The target is a bacterial rhodanese domain-containing protein.

Target sequence: MIGGMKAWHAAGFSTERIGQMSVHELNERKSSLQVLDVRSPGEWKKGHVPGARHVYVPELGKRIGELDRNKQTAVYCGSGYRASIATSILKPQGFKELWNIPGSWEAWKKAKLPVEGADSE

Starting minibinder sequence: QLDLEEYPYVLVLEIEDENGNIEYKVAFFKEKLDLDDVKKAAKEYIKKNGIKPSQLKGIIYNKLKEYFQ

Computed backbone of the complex, before any changes:
């Protein structure tokens, strides 16, 4: 019996209840959502979703108080897996309305949606 | 409830759904696991949750800090 299975159960969370929102839907709704960019500071500075808040995943636990648990929250990263780590951190903290963005920043850029914070600002 | 200083090891599973989309399943561990234990944990998770082995497209395991370096 490996300790990982017991620790897995003890950590007791899942992302199965996380909604999926396309980048096009995010673009339409971003002004009414809490949009969370969990990428590195360097990635953030090269451009991000307009109006997004930036909290790098390793800092999320200490900075969770900056976020409104009652707002619907869309979380994105570069390609998707870091956002899944972030939602797994947020879900046990009472963020019940969480959204993943399939393809994350890569999909946003491919769709040529608006960018804030880079030279294109 | 979740303390990332106490649970610094992160396992990420890449699961393909029936539509071909990748979903990520995440677990946090208190102790470092070797590779064989990581594979066992992934297999037990998919078995418990009714996920077919063919749907498991990837296993990523690292200390949290190393995901973001």

Every structure here is a prediction, and every outcome is computed from those modelled interfaces rather than measured.

## Positions 7, 26 and 68

Q: What happens on changing binder tyrosine 7 to aspartate, valine 26 to glycine and phenylalanine 68 to tyrosine?

A: The variant scores below the starting design, which remains the parent. Neither is placed reliably on the target, so contacts cannot explain the difference.

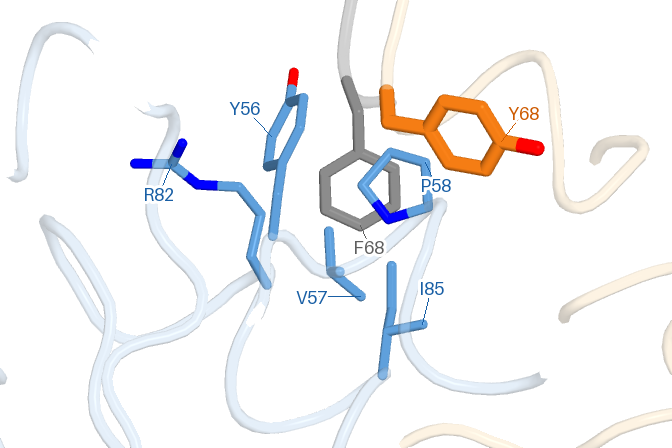
Phenylalanine 68 to tyrosine near target Tyr56, Pro58 and Arg82, with old side chains gray, new ones orange and target residues blue. Throughout, dashed lines are the polar contacts of just the one model drawn; the text goes by what most predictions agree on, which may be fewer bonds.

## Position 28

Q: How about phenylalanine 28 to proline, in the binder's second strand?

A: This is computed to be unfavorable. Both placements are uncertain, but proline lacks a backbone NH and may disrupt the strand.

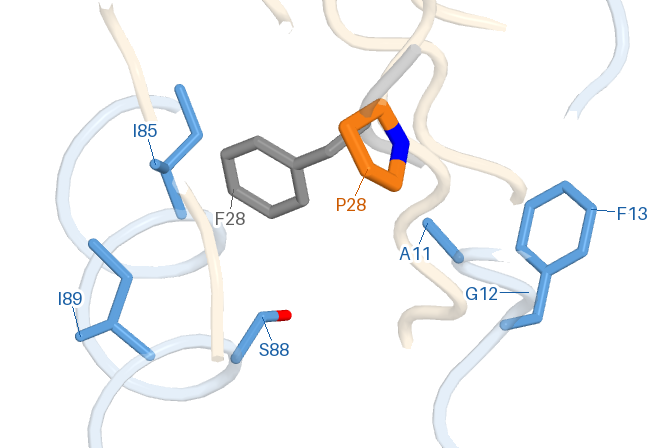
Phenylalanine 28 to proline, with target Ala11, Ser88 and Ile89.

## Positions 25 and 68

Q: Suppose we change lysine 25 to leucine and phenylalanine 68 to leucine?

A: The variant scores level with the parent and is dropped. It still finds no dependable position on the target.

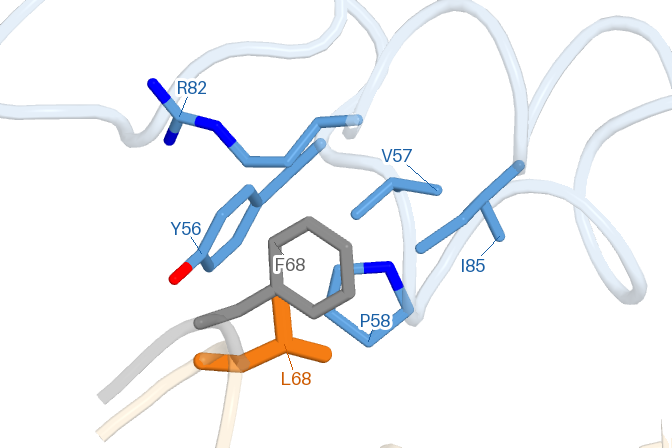
Phenylalanine 68 to leucine, with target Tyr56, Pro58 and Arg82.

## Positions 14 and 68

Q: And glutamate 14 to lysine, in the first strand, with phenylalanine 68 to leucine?

A: This pair scores above the parent and replaces it. A credible complex now emerges, although neither new residue steadily touches the target. Leu68 brought no gain alongside Leu25, which points toward the charge reversal at 14 without isolating it.

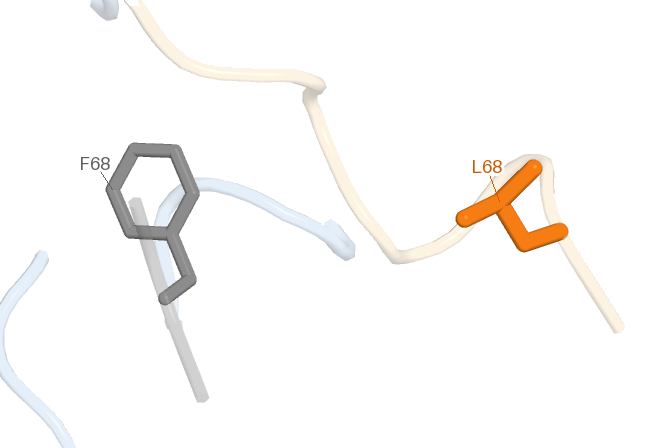
Phenylalanine 68 to leucine, with the old binder laid onto the new pose and no target residue close enough to draw.

## Positions 37, 41 and 64

Q: What follows from aspartate 37 to glutamate, alanine 41 to isoleucine and leucine 64 to isoleucine?

A: The outcome is essentially unchanged, and the parent stays. In the binder's helix, position 37 loses its faint contact with target Met5 and Trp8, while the bulkier Ile41 keeps target Trp8 and adds Phe13. Loop position 64 loosens against target Pro58, and binder Tyr67 gains target Arg82. Gains and losses may cancel.

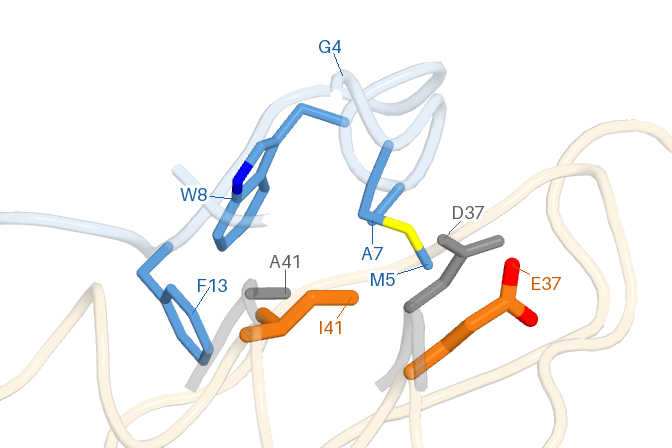
Alanine 41 to isoleucine and aspartate 37 to glutamate, with target Met5, Trp8 and Phe13.

## Position 66

Q: Does glutamate 66 to aspartate matter?

A: The two score alike, so the swap is left behind. Neither acidic side chain at this loop position makes lasting contact with the target.

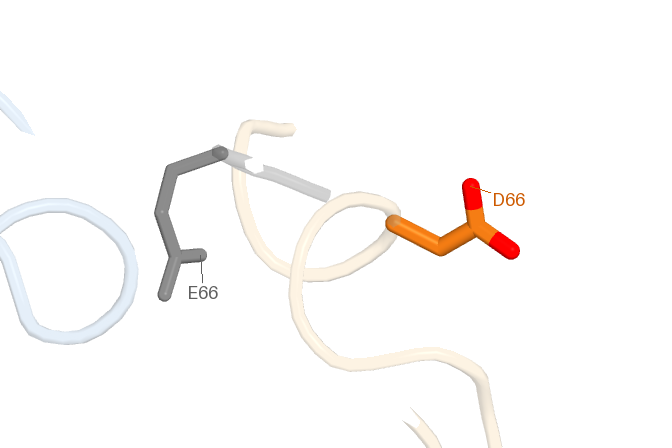
Glutamate 66 to aspartate, with the old binder laid onto the new pose and no target residue within drawing range.

## Positions 27 and 66

Q: What if alanine 27 to glycine accompanies glutamate 66 to aspartate?

A: The variant ties with the parent and is not kept. Strand residue Ala27 rests on target Phe13, whereas glycine only grazes Gly12 and Phe13. Position 66 stays clear. Binder Tyr67 picks up target Tyr81 and Ile85, perhaps offsetting the lost methyl group.

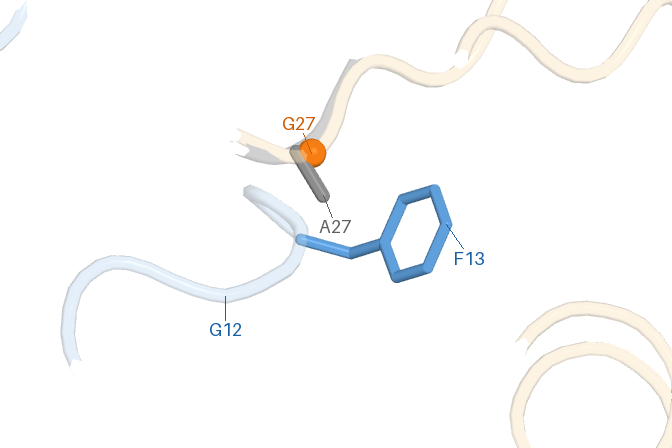
Alanine 27 to glycine, with target Gly12 and Phe13.

## Positions 12 and 28

Q: How does the design take valine 12 to phenylalanine and phenylalanine 28 to tryptophan?

A: It scores far below the parent. Val12 had leaned on target Ile85, and Phe28 on Ile85, Ser88 and Ile89. With both strand residues enlarged, the placement becomes unreliable. Crowding against this target helix is plausible, but neither swap can be singled out.

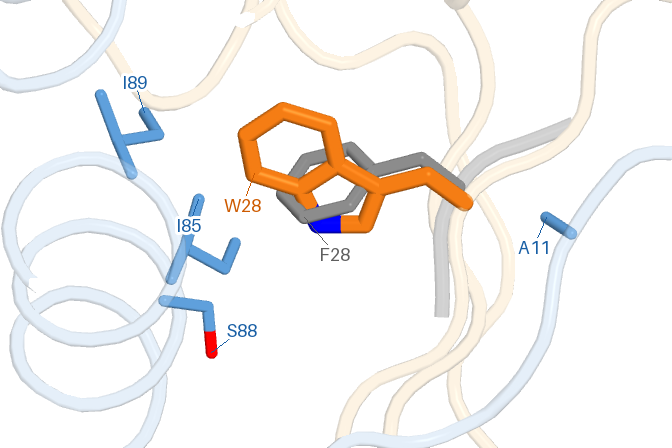
Phenylalanine 28 to tryptophan near target Ile85, Ser88 and Ile89, with the variant laid onto the earlier design's pose.

## Position 30

Q: What about lysine 30 to phenylalanine, in the loop after the second strand?

A: The swap is computed to be unfavorable. Lys30 has no consistent target contact, yet the variant loses its defined position. Contacts don't explain this; an exposed loop may simply prefer a polar residue.

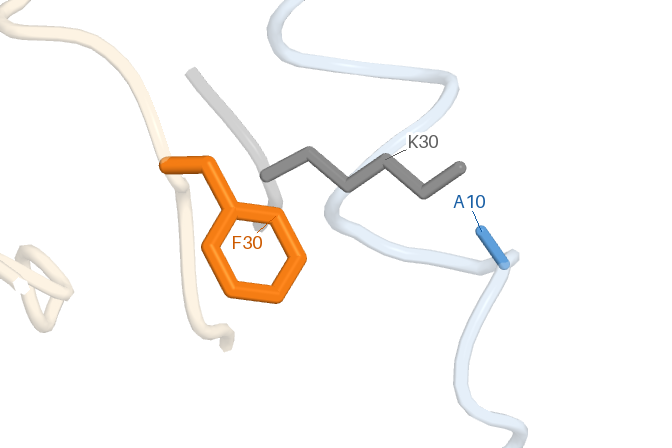
Lysine 30 to phenylalanine, with target Ala10.

## Position 44

Q: What does glutamate 44 to lysine do in the binder's helix?

A: It scores about even, and the parent stands. Glutamate skims target Trp8, while lysine lies against it. Binder Tyr67 also gains target Tyr81 and Ile85, and the Leu68 backbone hydrogen-bonds to target Tyr56. These extra contacts bring no computed advantage.

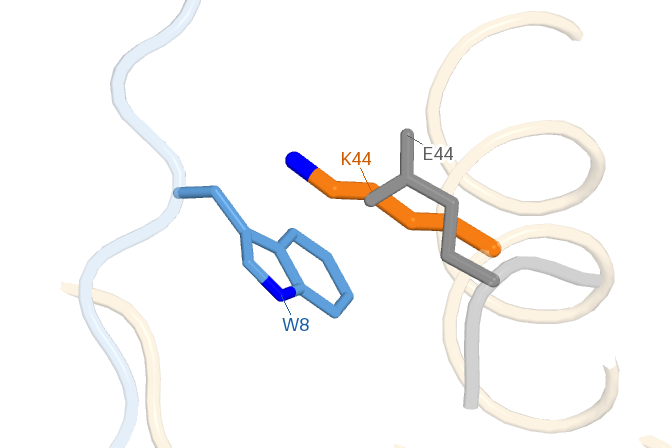
Glutamate 44 to lysine, with target Trp8.

## Positions 26 and 27

Q: What comes of valine 26 to glycine with alanine 27 to isoleucine?

A: The pair is computed to be strongly unfavorable, and no trustworthy complex remains. Val26 had sat against target Ser84, Ile85 and Ser88, and Ala27 against Phe13. Glycine strips away packing and may loosen the strand, while isoleucine may crowd Phe13. Either could be responsible.

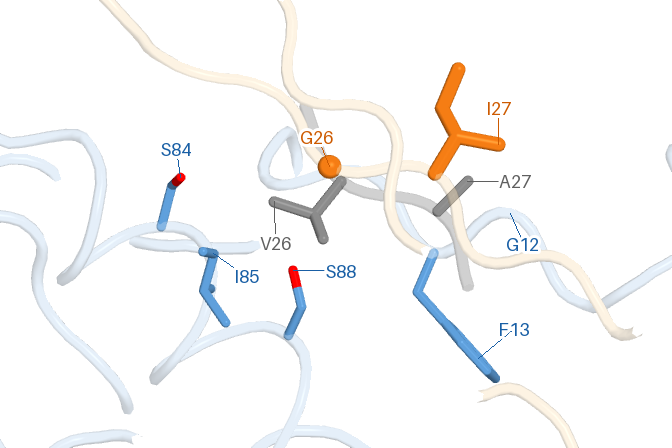
Valine 26 to glycine and alanine 27 to isoleucine, with target Phe13, Ser84, Ile85 and Ser88.

## Position 24

Q: On the same strand, how does tyrosine 24 to leucine fare?

A: Leucine scores far below tyrosine and leaves the placement uncertain. Tyr24 had covered target Gly80, Tyr81 and Ser84. A broad, flat ring probably suits the shallow surface around a glycine, where branched leucine offers less reach and no hydroxyl.

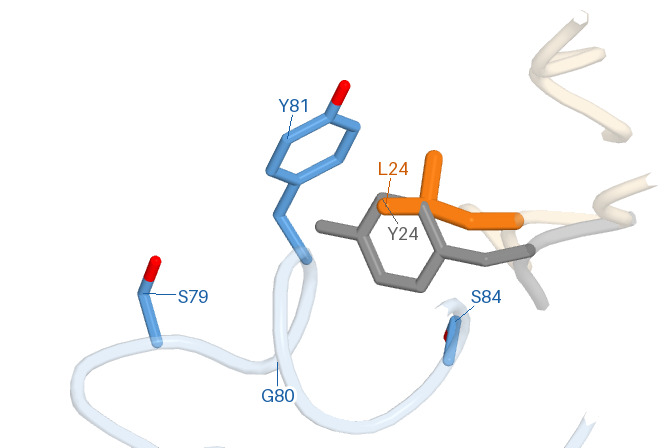
Tyrosine 24 to leucine, with target Ser79, Gly80, Tyr81 and Ser84.

## Position 64

Q: What is the effect of leucine 64 to asparagine?

A: The variant falls below the parent, and its docking is no longer dependable. Leu64 had nestled against target Pro58. Since isoleucine was tolerated here among other swaps, the proline ring seems to prefer a nonpolar neighbor to an amide.

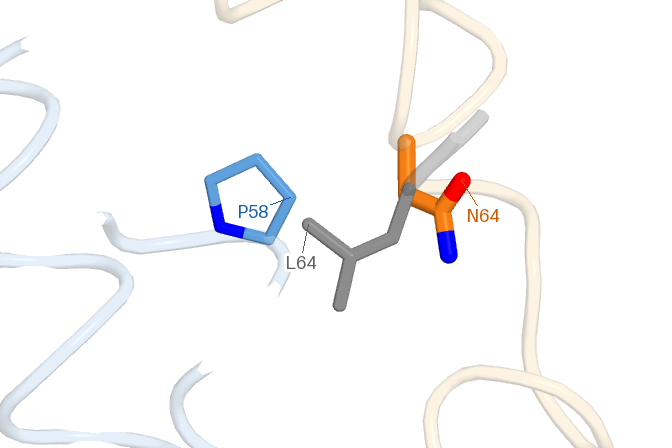
Leucine 64 to asparagine, with target Pro58.

## Position 60

Q: In the third strand, what about isoleucine 60 to methionine?

A: This is computed to be favorable, and the variant becomes the parent. Isoleucine met only target Tyr81; the longer, more flexible methionine also reaches Ile85. The binder shifts, bringing its Val12 and Lys14 onto target Tyr81 and moving its Tyr7 from target Ala11 to His9. Fuller coverage of Tyr81 may explain the gain.

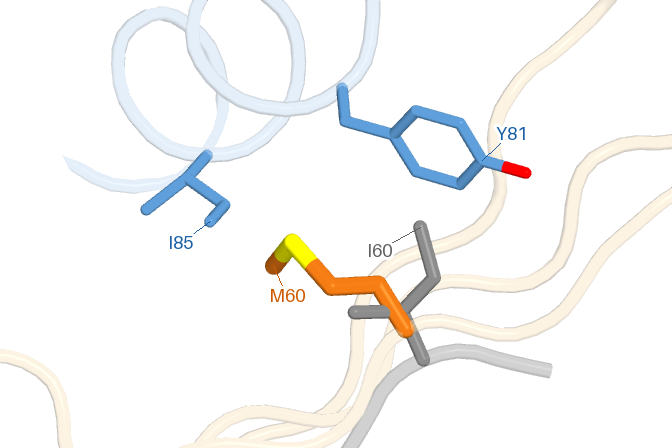
Isoleucine 60 to methionine, with target Tyr81 and Ile85.

## Position 65

Q: Does lysine 65 to methionine make a difference?

A: It scores much like the parent and is set aside. Both side chains merely brush target Pro58, so this loop position seems peripheral, although binder Leu68 gains contact with target Glu59.

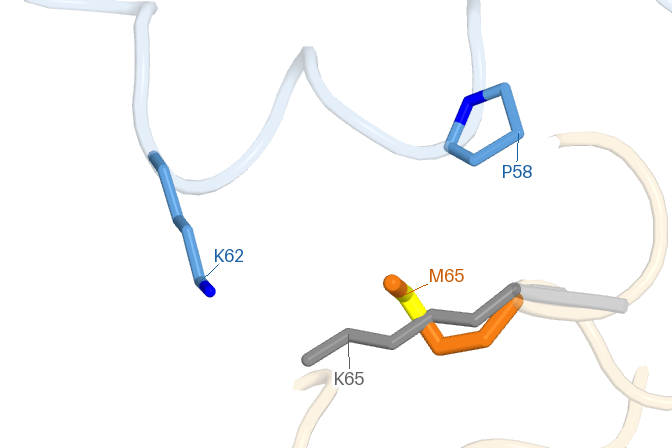
Lysine 65 to methionine, with target Pro58 and Lys62.

## Position 2

Q: Near the binder's N-terminus, what does leucine 2 to arginine do?

A: The computed effect is neutral, so leucine stays. Its glancing contact with target Gln93 disappears, as does binder Tyr7's contact with target His9. Neither seems essential in this parent.

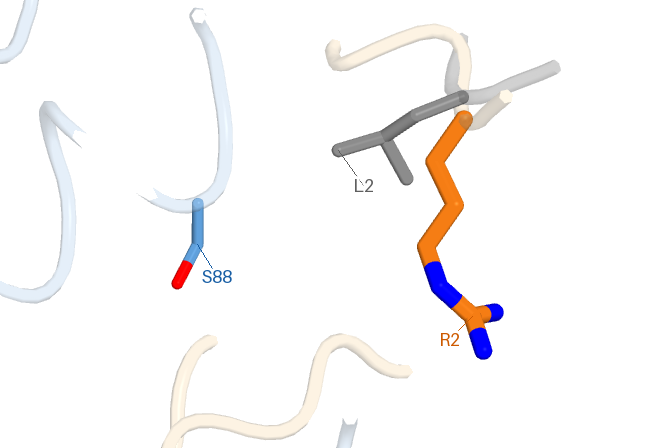
Leucine 2 to arginine, with target Ser88.

## Position 14

Q: What happens with lysine 14 to phenylalanine?

A: Phenylalanine scores below lysine. Both lie against target Tyr81, but in the variant binder Val12 loses its contact with that ring. Lysine's slender chain may share the ring more easily, and its positive charge may suit an aromatic face.

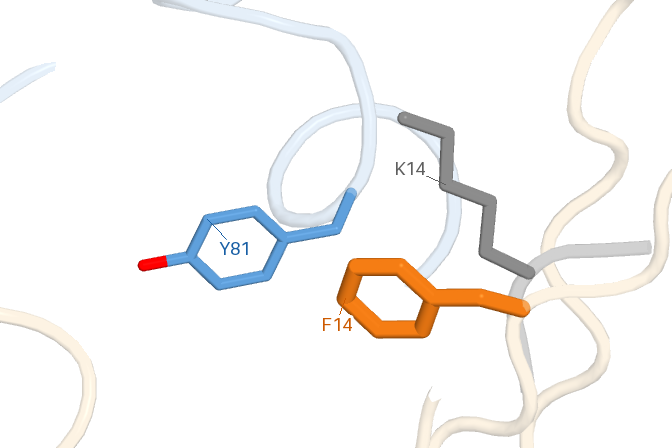
Lysine 14 to phenylalanine, with target Tyr81.

## Positions 64, 67 and 68

Q: In the C-terminal loop, how about leucine 64 to isoleucine, tyrosine 67 to glutamate and leucine 68 to phenylalanine?

A: The trio scores far above the parent and is carried forward. Ile64 only lightly meets target Val57 and Pro58, where leucine sat firmly on Pro58. Tyr67 had no stable contact, but Glu67 lies against target Tyr56 and hydrogen-bonds to it.

Phe68 keeps the backbone hydrogen bond to target Tyr56 and extends leucine's Pro58 contact to Val57, Arg82 and Ile85. Meanwhile, binder Val26 and Phe28 let go of target Ile85. The ring seems to bridge two target helices while glutamate secures the edge, though the swaps' separate contributions are unknown.

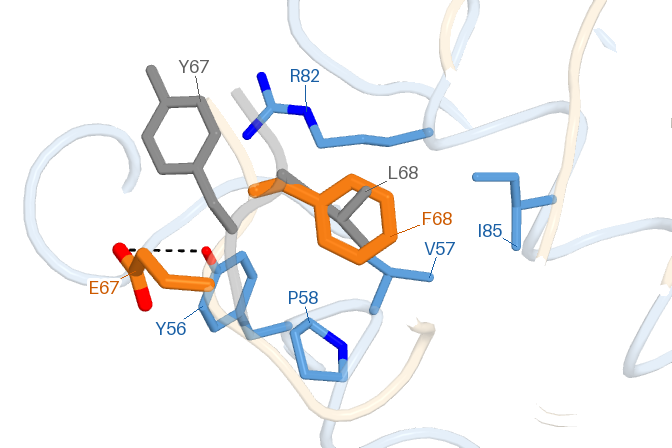
Leucine 68 to phenylalanine and tyrosine 67 to glutamate, with target Tyr56, Val57, Pro58, Arg82 and Ile85.

## Position 44 revisited

Q: In this parent, what does glutamate 44 to lysine do?

A: It scores on a par with the parent and is not adopted. Glutamate just grazes target Met1, and lysine holds no steady contact. Charge seems to matter little here.

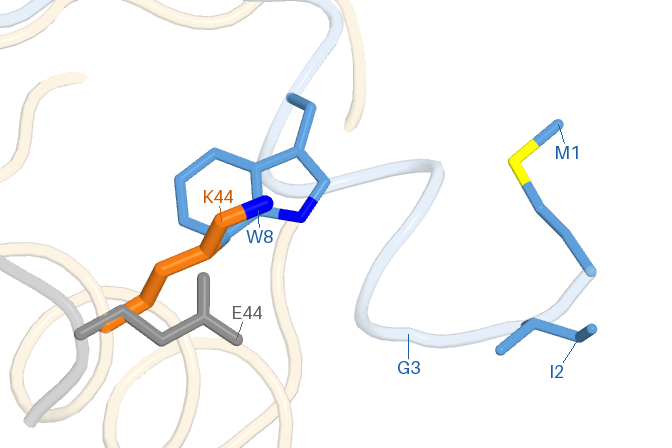
Glutamate 44 to lysine, with target Met1 and Trp8.

## The design and its target

The best design carries Lys14, Met60, Ile64 and Glu67, with position 68 restored to phenylalanine. It scores far above the start, and its interface is predicted with confidence.

Final sequence: QLDLEEYPYVLVLKIEDENGNIEYKVAFFKEKLDLDDVKKAAKEYIKKNGIKPSQLKGIMYNKIKEEFQ

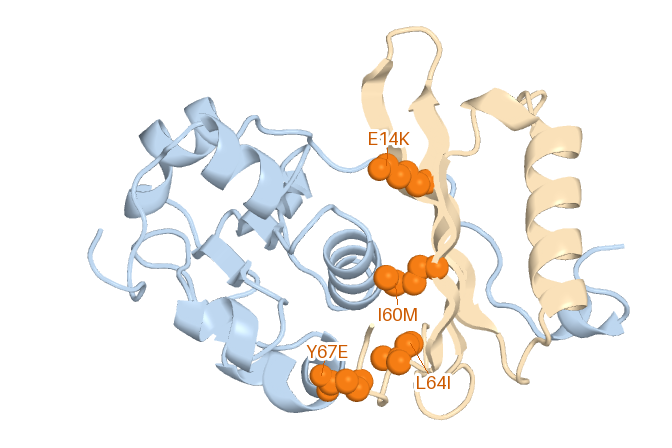
The whole final complex, with the target pale blue, the binder pale orange and side chains that differ from the start as orange spheres.

The predictions favor covering the target helix from Tyr81 to Ile89 with fitted, largely nonpolar side chains. Binder Val12, Lys14 and Met60 gather around target Tyr81, joined by Tyr24, which also hydrogen-bonds to the target's Ser79 backbone. Binder Val26 and Phe28 continue along the helix, and their backbones pair with target Ser14 and Ala11, respectively. Target Phe13 is met by binder Leu11, Leu13, Ala27 and Tyr45, and target Lys6 forms a salt bridge with binder Asp37.

In the binder's tail, the models favor a nonpolar residue at 64 and the combination of a hydrogen-bonding glutamate at 67 with an aromatic ring at 68, facing target Tyr56 to Pro58. Binder positions 2, 44, 65 and 66 tolerate the swaps tried.

The predictions argue against leucine at 24, proline at 28, asparagine at 64 and phenylalanine at 14 or 30. They also disfavor enlarging 12 and 28 together, or pairing glycine at 26 with isoleucine at 27.